# Varying a minibinder against Cas4

The target was the CRISPR-associated exonuclease Cas4 from Gammaproteobacteria.

Target sequence: MSVPASLIRQYCFCPRIPYFQHIIGIKAPTPLWVQQGLDFHQRARILSKSRTLKRYNCSEGSIMFDVKLKSKVDQIHGIADALIFTEDEIIVVEFKLSCRRPTRGQKQQLAAYALCAELQYRKPVSKGYISYESSGKAHFVKLDNKLKADVGKTVGAIIQMEDNQLIPDTAASSEQCGQCEYLNFCNDR

Starting binder: GLSPRERLERFLLDLGDMFDMFREFVKNMRYHFAEKGGSDEESRAAYQRMLASYLAGVRAKIEEYLQ

The predicted pose of the binder on its target:
């Protein structure tokens, strides 16, 4: 059993999201229609704009996109938008359309990919970036041991919630709940 | 409260956040597809409900802004 990194982000937004996915049996569908993918075309265009190593404080290295990652030890899996491989380390990059500052959940998502990449590629991962498509700027996130430990706690909480079928309290504001795709199932708002 | 410029900026940021969140849902679906190789009818229906919910949210945000 492993937790998708995107669910870690959603849990930090509202812990009830993983609960509704588990208890109600709402699953992420298999996306064969990704060929309809406005998202994929925009990501390809966005990734080409974000390929410059200088933007991420790198003088050399190679970039992999849409990297499938998994860690049985950390019980995490997902697809990282980009990884930059240097001689000594790997850097995690996630792309965003919104210009809002990174949330705690987005920082944990980066750290979740870091944990997976460290295991999968046997290189240290201590640096991440949120790359803003609208401004062309990148926001640095230090992926330290505290943030990586926070990921472990979030994963543990998600797994425990699935085992115990508990309905957690919402941490989201009323405006955040307005953005929630699960609002139809949540009676609090 | 907000100036017209501030209202527009907040609206655009909210739309961007909604798109980014839906994109995370799509990423999760891509991983699931890679592991299982297909979907059943229930999974397809769940996706269509999530897409409809996203689009309804976008419409609601537009309507809120236009008021």
């Amino acid at each position: 059993m492993s937790v998708p990194a995107s669910l870690i982000r959603q849990y930090c937004f509202c812990p009830r999201i993983p609960y509704f996915q588990h208890i109600i049996g709402i699953k992420a569908p298999t996306p064969l229609w990704v060929q309809q993918g406005l998202d994929f075309h925009q990501r390809a265009r966005i990734l080409s704009k974000s390929r410059t190593l200088k933007r991420y404080n790198c003088s050399e290295g190679s970039i992999m996109f849409d990297v499938k990652l998994k860690s049985k030890v950390d019980q995490i899996h997902g697809i990282a938008d980009a990884l930059i491989f240097t001689e000594d380390e790997i850097i995690v990059v996630e792309f965003k359309l919104s210009c809002r500052r990174p949330t705690r959940g987005q920082k944990q998502q980066l750290a979740a990919y870091a944990l997976c990449a460290e295991l999968q590629y046997r290189k240290p991962v201590s640096k991440g970036y949120i790359s803003y498509e609208s401004s062309g700027k990148a926001h640095f996130v230090k992926l330290d041991n505290k943030l990586k430990a926070d990921v472990g706690k979030t994963v543990g909480a998600i797994i425990q919630m699935e085992d115990n079928q508990l309905i957690p309290d919402t941490a989201a504001s009323s405006e955040q709940c307005g953005q929630c795709e699960y609002l139809n199932f949540c009676n609090d708002r | 409260g907000l100036s017209p410029r501030e209202r527009l900026e907040r609206f655009l940021l909210d739309l961007g956040d909604m798109f980014d969140m839906f994109r995370e849902f799509v990423k999760n679906m891509r991983y699931h597809f890679a592991e299982k190789g297909g979907s059943d009818e229930e999974s397809r229906a769940a996706y269509q409900r999530m897409l409809a919910s996203y689009l309804a949210g976008v419409r609601a945000k537009i309507e809120e802004y236009l008021q």

All structures here were computer models, and every outcome was predicted from them rather than measured.

## Design 1

Aspartate went in place of the binder's Asn28, which had rested against the target's Pro4. Predicted affinity rose, and this design became the incumbent, the basis for further changes. Asp28 hydrogen-bonded to Cas4's Ser6, whose hydroxyl probably suited a charged acceptor.

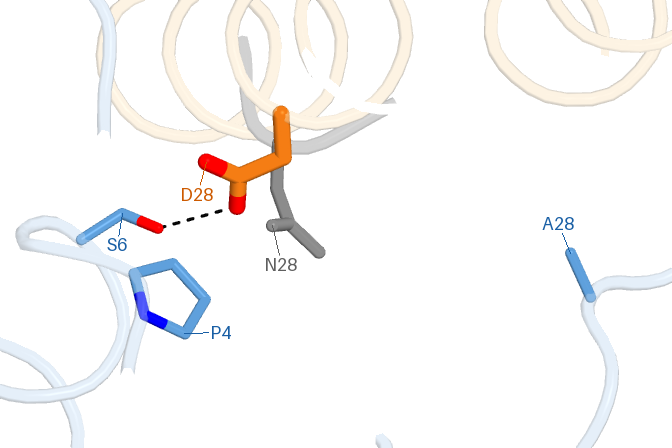
Aspartate (orange) in place of Asn28 (gray), with target Pro4, Ser6 and Ala28 in blue. In every panel, a dashed line is a polar contact in that particular model; the description keeps to bonds found in a majority of the models.

## Design 2

The binder received glutamate in place of Met21, which had no stable partner, and serine in place of Ala34, which grazed the target's Lys68. This better predicted binder became the incumbent. Glu21 formed a salt bridge with Cas4's Arg9 and a hydrogen bond with its Gln10, while Ser34 hydrogen-bonded to Lys68. Either polar addition could explain the gain.

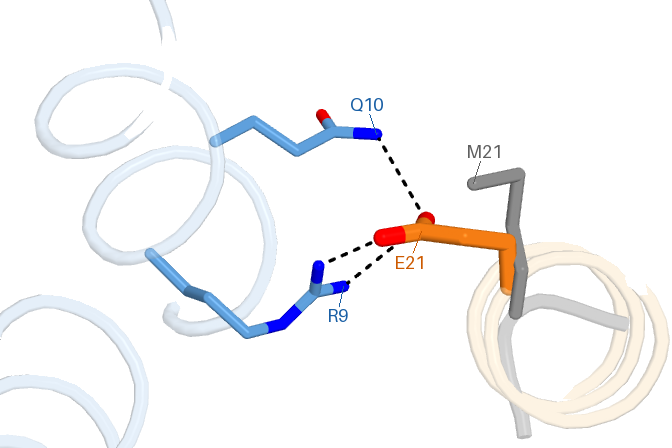
Glutamate in place of Met21, with target Arg9 and Gln10.

## Design 3

Serine in place of Arg30 removed a salt bridge to the target's Asp66. Predicted affinity held steady, and the incumbent stayed. The binder shifted and Ser30 met Cas4's Phe40, suggesting that the bridge was dispensable.

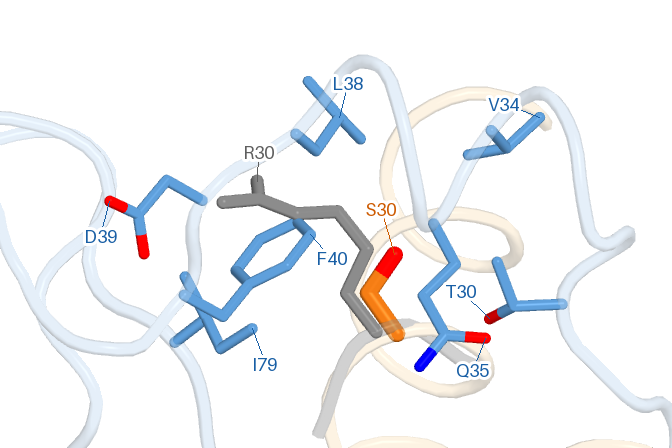
Serine in place of Arg30, with target residues including Phe40 and Ile79.

## Design 4

Tyrosine went in place of Phe19, which touched Cas4's Leu97, and alanine in place of Tyr47, which lay against its Pro31 and Trp33. Predicted affinity was essentially unchanged, so neither was kept. Tyr19 preserved the Leu97 contact, while Ala47 only brushed the target's Val34. The ring at 47 apparently contributed little.

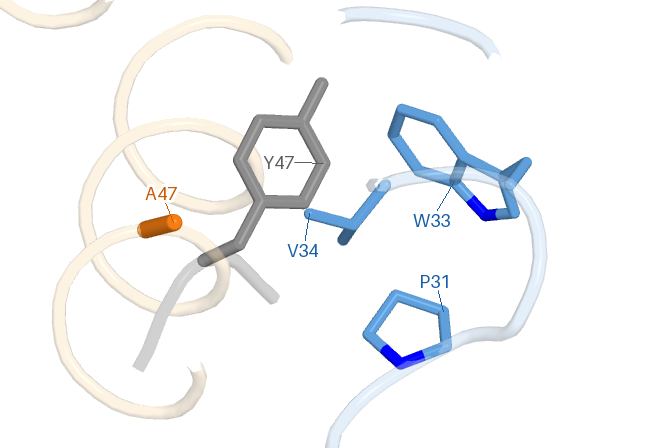
Alanine in place of Tyr47, with target Pro31, Trp33 and Val34.

## Design 5

Leucine was put in place of both Asp20 and Phe25. Asp20 had nestled against Cas4's Lys96 and Leu97 and hydrogen-bonded to the backbone of Leu97 and Ser98; Phe25 had grazed its Ala28. Predicted affinity fell far below the incumbent's. Leu20 kept the packing without the hydrogen bonds, a likely cost, and the binder's Leu13 and Asp14 lost hold of the target's Arg100. Leu25 just reached Cas4's Gln21.

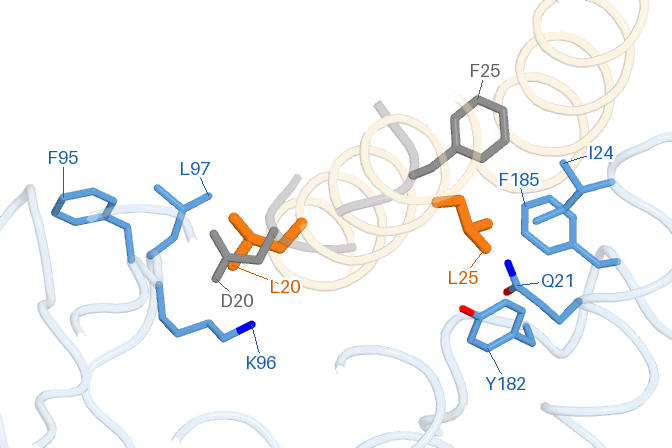
Leucine in place of Asp20 and Phe25, with target residues including Gln21, Lys96 and Leu97.

## Design 6

Asparagine in place of Asp20 put a neutral group of similar shape against the same stretch of Cas4. The result was a poorer predicted binder. Asn20 still hydrogen-bonded to the target's Leu97 backbone and to Ser98, but no longer to the latter's backbone. An amide probably serves adjacent backbone NH groups less well than a carboxylate.

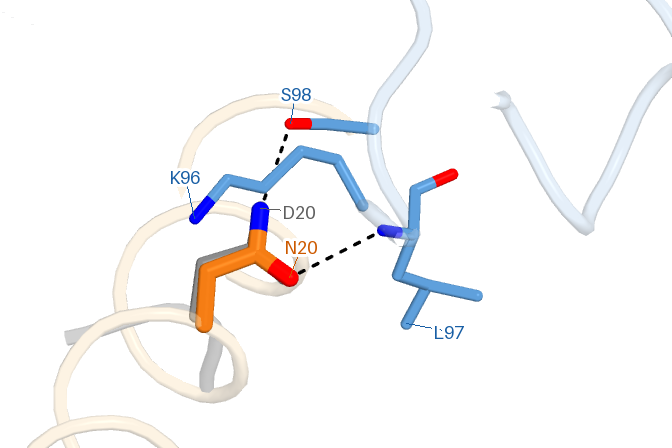
Asparagine in place of Asp20, with target Lys96, Leu97 and Ser98.

## Design 7

This design had asparagine in place of Phe22, which lacked a consistent target contact, and isoleucine in place of Phe25, which skimmed Cas4's Ala28. Predicted affinity fell. Neither new residue engaged the target, though the binder's Leu13 left Cas4's Cys99. Direct contacts explained little; Phe22 may have supported the binder's own fold.

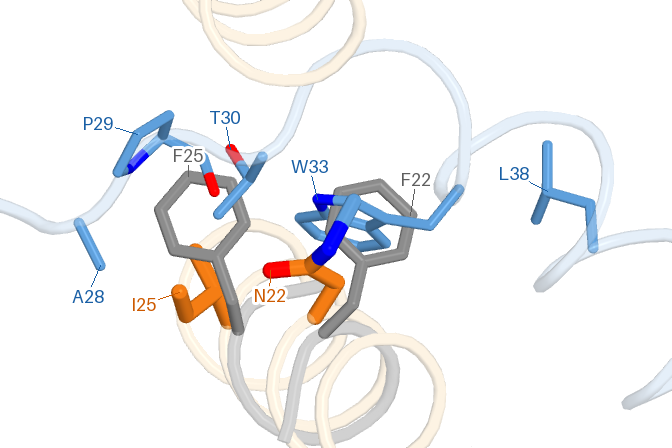
Asparagine in place of Phe22 and isoleucine in place of Phe25, with target residues including Ala28 and Trp33.

## Design 8

Methionine went in place of Asp20, the partner of Cas4's Leu97 and Ser98 backbone. Predicted affinity fell sharply. Met20 touched the target's Lys96 and Leu97 without hydrogen bonding, and the binder's Asp17 lost its bond to Ser98. As with leucine, hydrophobic contact seemed a poor substitute for backbone recognition.

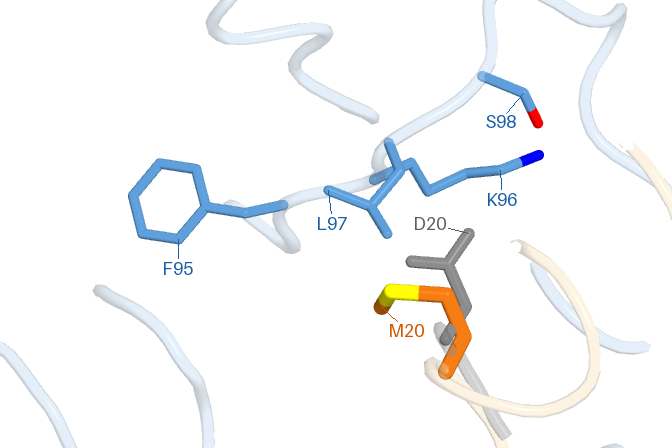
Methionine in place of Asp20, with target Phe95 through Ser98.

## Design 9

Threonine stood in place of Phe25 and isoleucine in place of Met50, residues that had only brushed the target's Ala28 and Glu181, respectively. Predicted affinity rose, making this the incumbent. Neither newcomer held a target contact, but the binder resettled and its Glu24 gained a salt bridge to Cas4's Lys96. The benefit was probably indirect and could not be assigned to either change.

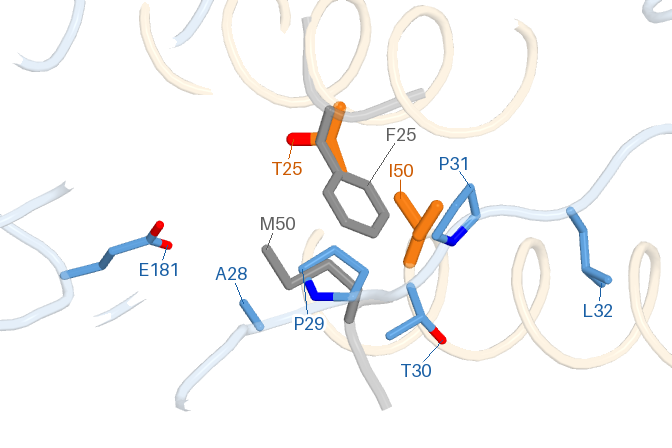
Threonine in place of Phe25 and isoleucine in place of Met50, with target residues including Ala28 and Glu181.

## Design 10

Aspartate went in place of Ser34, which touched Cas4's Phe40 and hydrogen-bonded to its Lys68, and threonine in place of Ala46, which met its Leu32. Predicted affinity stayed level, leaving the incumbent standing. Asp34 formed a salt bridge with Lys68, and Thr46 grazed the target's Pro31. Losing the bridge from Glu24 to Cas4's Lys96 may have offset any gain.

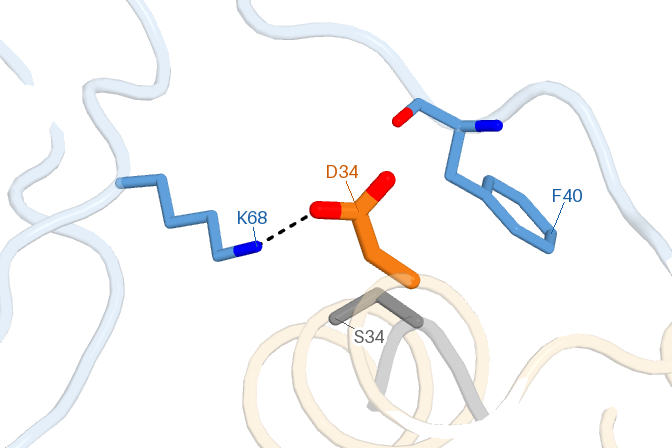
Aspartate in place of Ser34, with target Phe40 and Lys68.

## Design 11

The binder took asparagine in place of Phe33 and glutamine in place of Ala46. Both old residues had touched Cas4's Leu32, and Phe33 also its Trp33. This was a comparable predicted binder and was not kept. Neither replacement found a stable partner, suggesting that this hydrophobic patch mattered little.

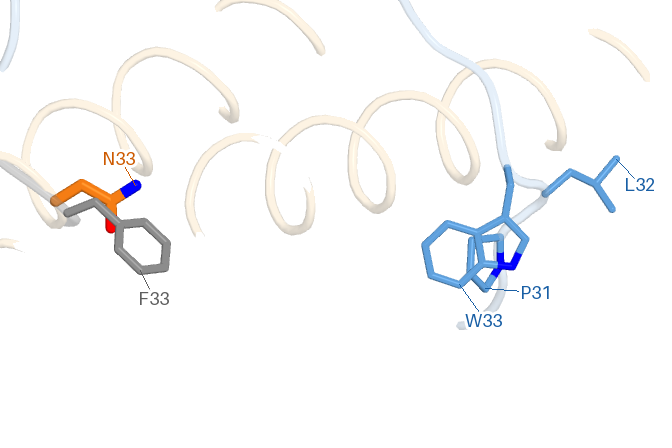
Asparagine in place of Phe33, with target Pro31, Leu32 and Trp33.

## Design 12

Leucine went in place of Glu21, the partner of Cas4's Arg9 and Gln10, and arginine in place of Tyr31, which lay across its Lys68, His77, Gly78 and Ile79. Predicted affinity fell steeply. The binder could not be placed reliably, so new contacts were unknown. Losing the salt bridge, trading an aromatic ring for positive charge near Lys68, or both could have been responsible.

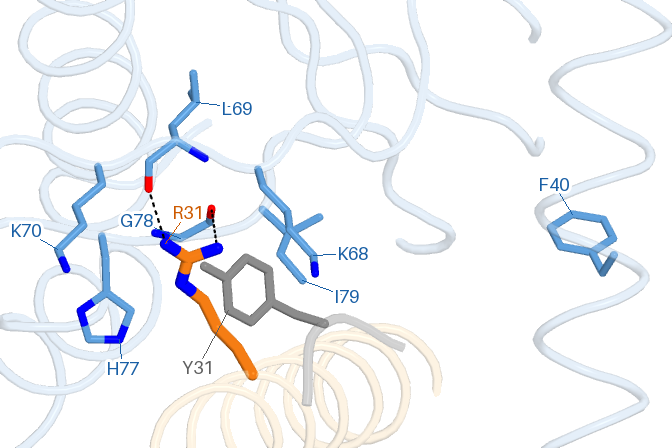
Arginine in place of Tyr31, with target residues including Lys68, His77 and Ile79.

## Design 13

Aspartate in place of Glu24 accompanied glutamate in place of Ala46. Glu24 had bonded with Cas4's Lys96 and Gln109 near its acidic Asp81 and Glu94; Ala46 had touched its Leu32. Predicted affinity hardly moved, and the incumbent remained. Asp24 kept those bonds and added a salt bridge to the target's Arg9, while Glu46 found no partner. Either acid apparently suited position 24.

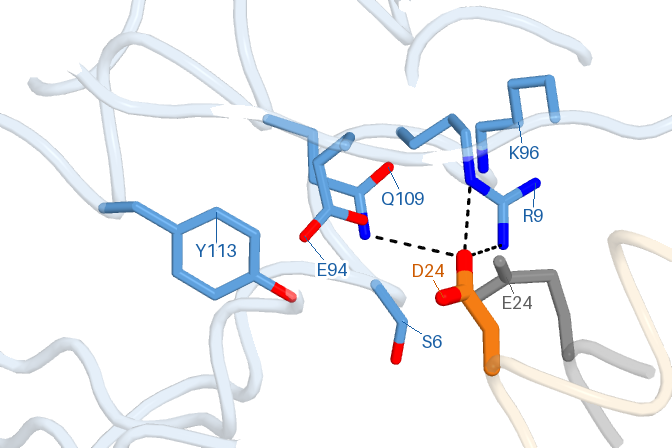
Aspartate in place of Glu24, with target residues including Arg9, Lys96 and Gln109.

## Design 14

Leucine was put in place of Asp28, which hydrogen-bonded to Cas4's Ser6, and arginine in place of Glu42, which skimmed its Leu32. The pair made a poorer predicted binder. Arg42 had no lasting contact, and Leu28 leaned on the target's Pro4, as the original asparagine had. Losing the Ser6 bond was a plausible cause, consistent with Design 1.

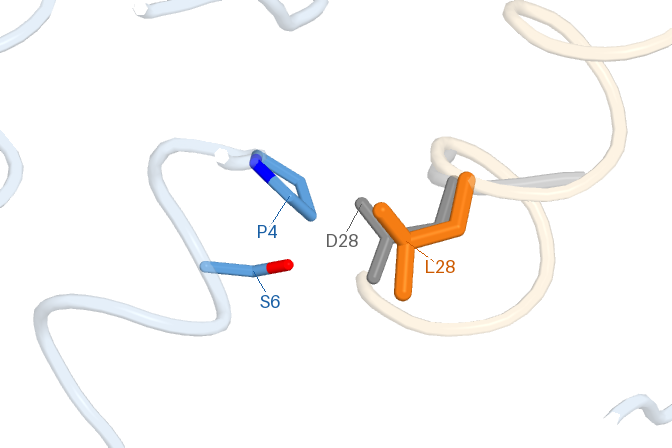
Leucine in place of Asp28, with target Pro4 and Ser6.

## Design 15

Phenylalanine went in place of Lys27 and isoleucine in place of Ala46. Lys27 had bridged Cas4's Asp81 and Glu94 and hydrogen-bonded to its Ile79 backbone; Ala46 had met its Leu32. This was a much poorer predicted binder. Phe27 lay against Ile79 and Asp81, and Ile46 against the target's Val34. Since other designs tolerated changes at 46, removing the positive charge beside those acids was the likelier cause.

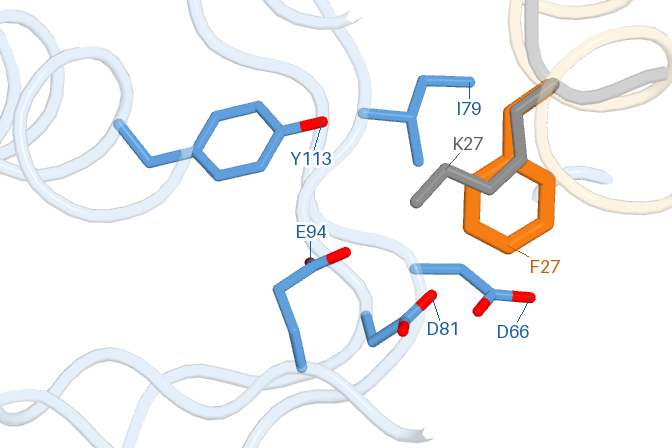
Phenylalanine in place of Lys27, with target residues including Ile79, Asp81 and Glu94.

## Design 16

Glutamate stood in place of both Asp14 and Arg30, which had formed salt bridges with Cas4's Arg100 and Asp66, respectively. Predicted affinity was about the same, and neither change was kept. Glu14 scarcely reached Arg100, while Glu30 paired with the target's Arg43. Having partners of either charge nearby may have made position 30 forgiving.

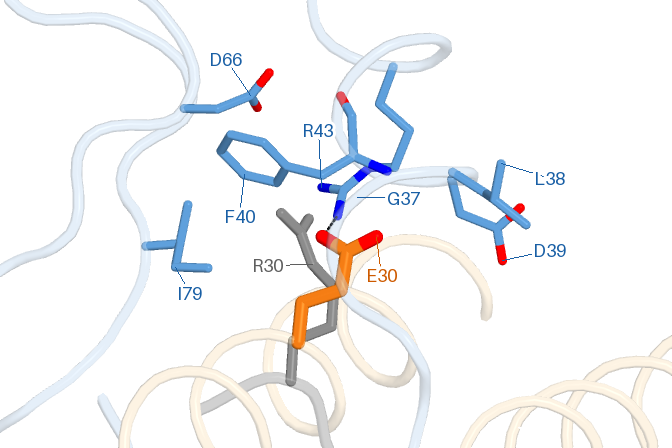
Glutamate in place of Arg30, with target residues including Phe40, Arg43 and Asp66.

## What the predictions favored

Design 9 was the best overall and a far better predicted binder than the start. It carried Glu21, Thr25, Asp28, Ser34 and Ile50.

Final binder: GLSPRERLERFLLDLGDMFDEFRETVKDMRYHFSEKGGSDEESRAAYQRILASYLAGVRAKIEEYLQ

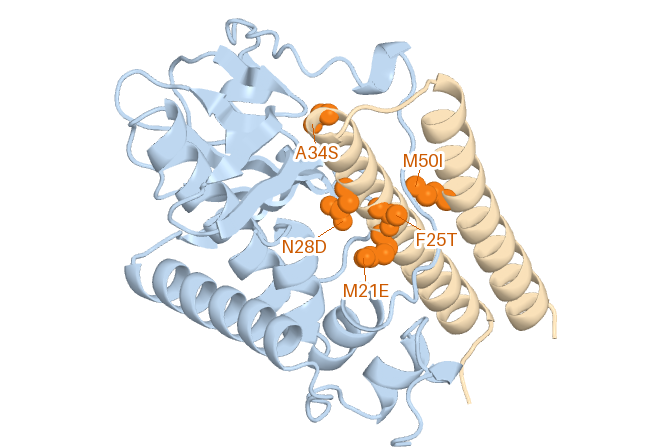
The final complex, with Cas4 pale blue, the binder pale orange and side chains differing from the start as orange spheres.

The predictions favored a largely polar interface carried by the binder's first helix. Single changes gave the clearest evidence: aspartate at 20 for the target's Leu97 and Ser98 backbone, and aspartate at 28 for its Ser6. Paired changes suggested lysine at 27 for Cas4's Asp81 and Glu94, glutamate at 21 for its Arg9 and Gln10, and tyrosine at 31 with a small polar residue at 34 beside its Lys68. Either acid served at 24. The binder's Asp17 and Arg23 also formed salt bridges but were never varied.

Binder positions 30, 33, 46 and 47 appeared tolerant, while Thr25 and Ile50 helped as a pair without steady target contact. Above all, the predictions argued against neutralizing Asp20 or putting hydrophobic side chains at 20, 21, 27 or 28, where Cas4 offered charges and hydrogen-bonding partners.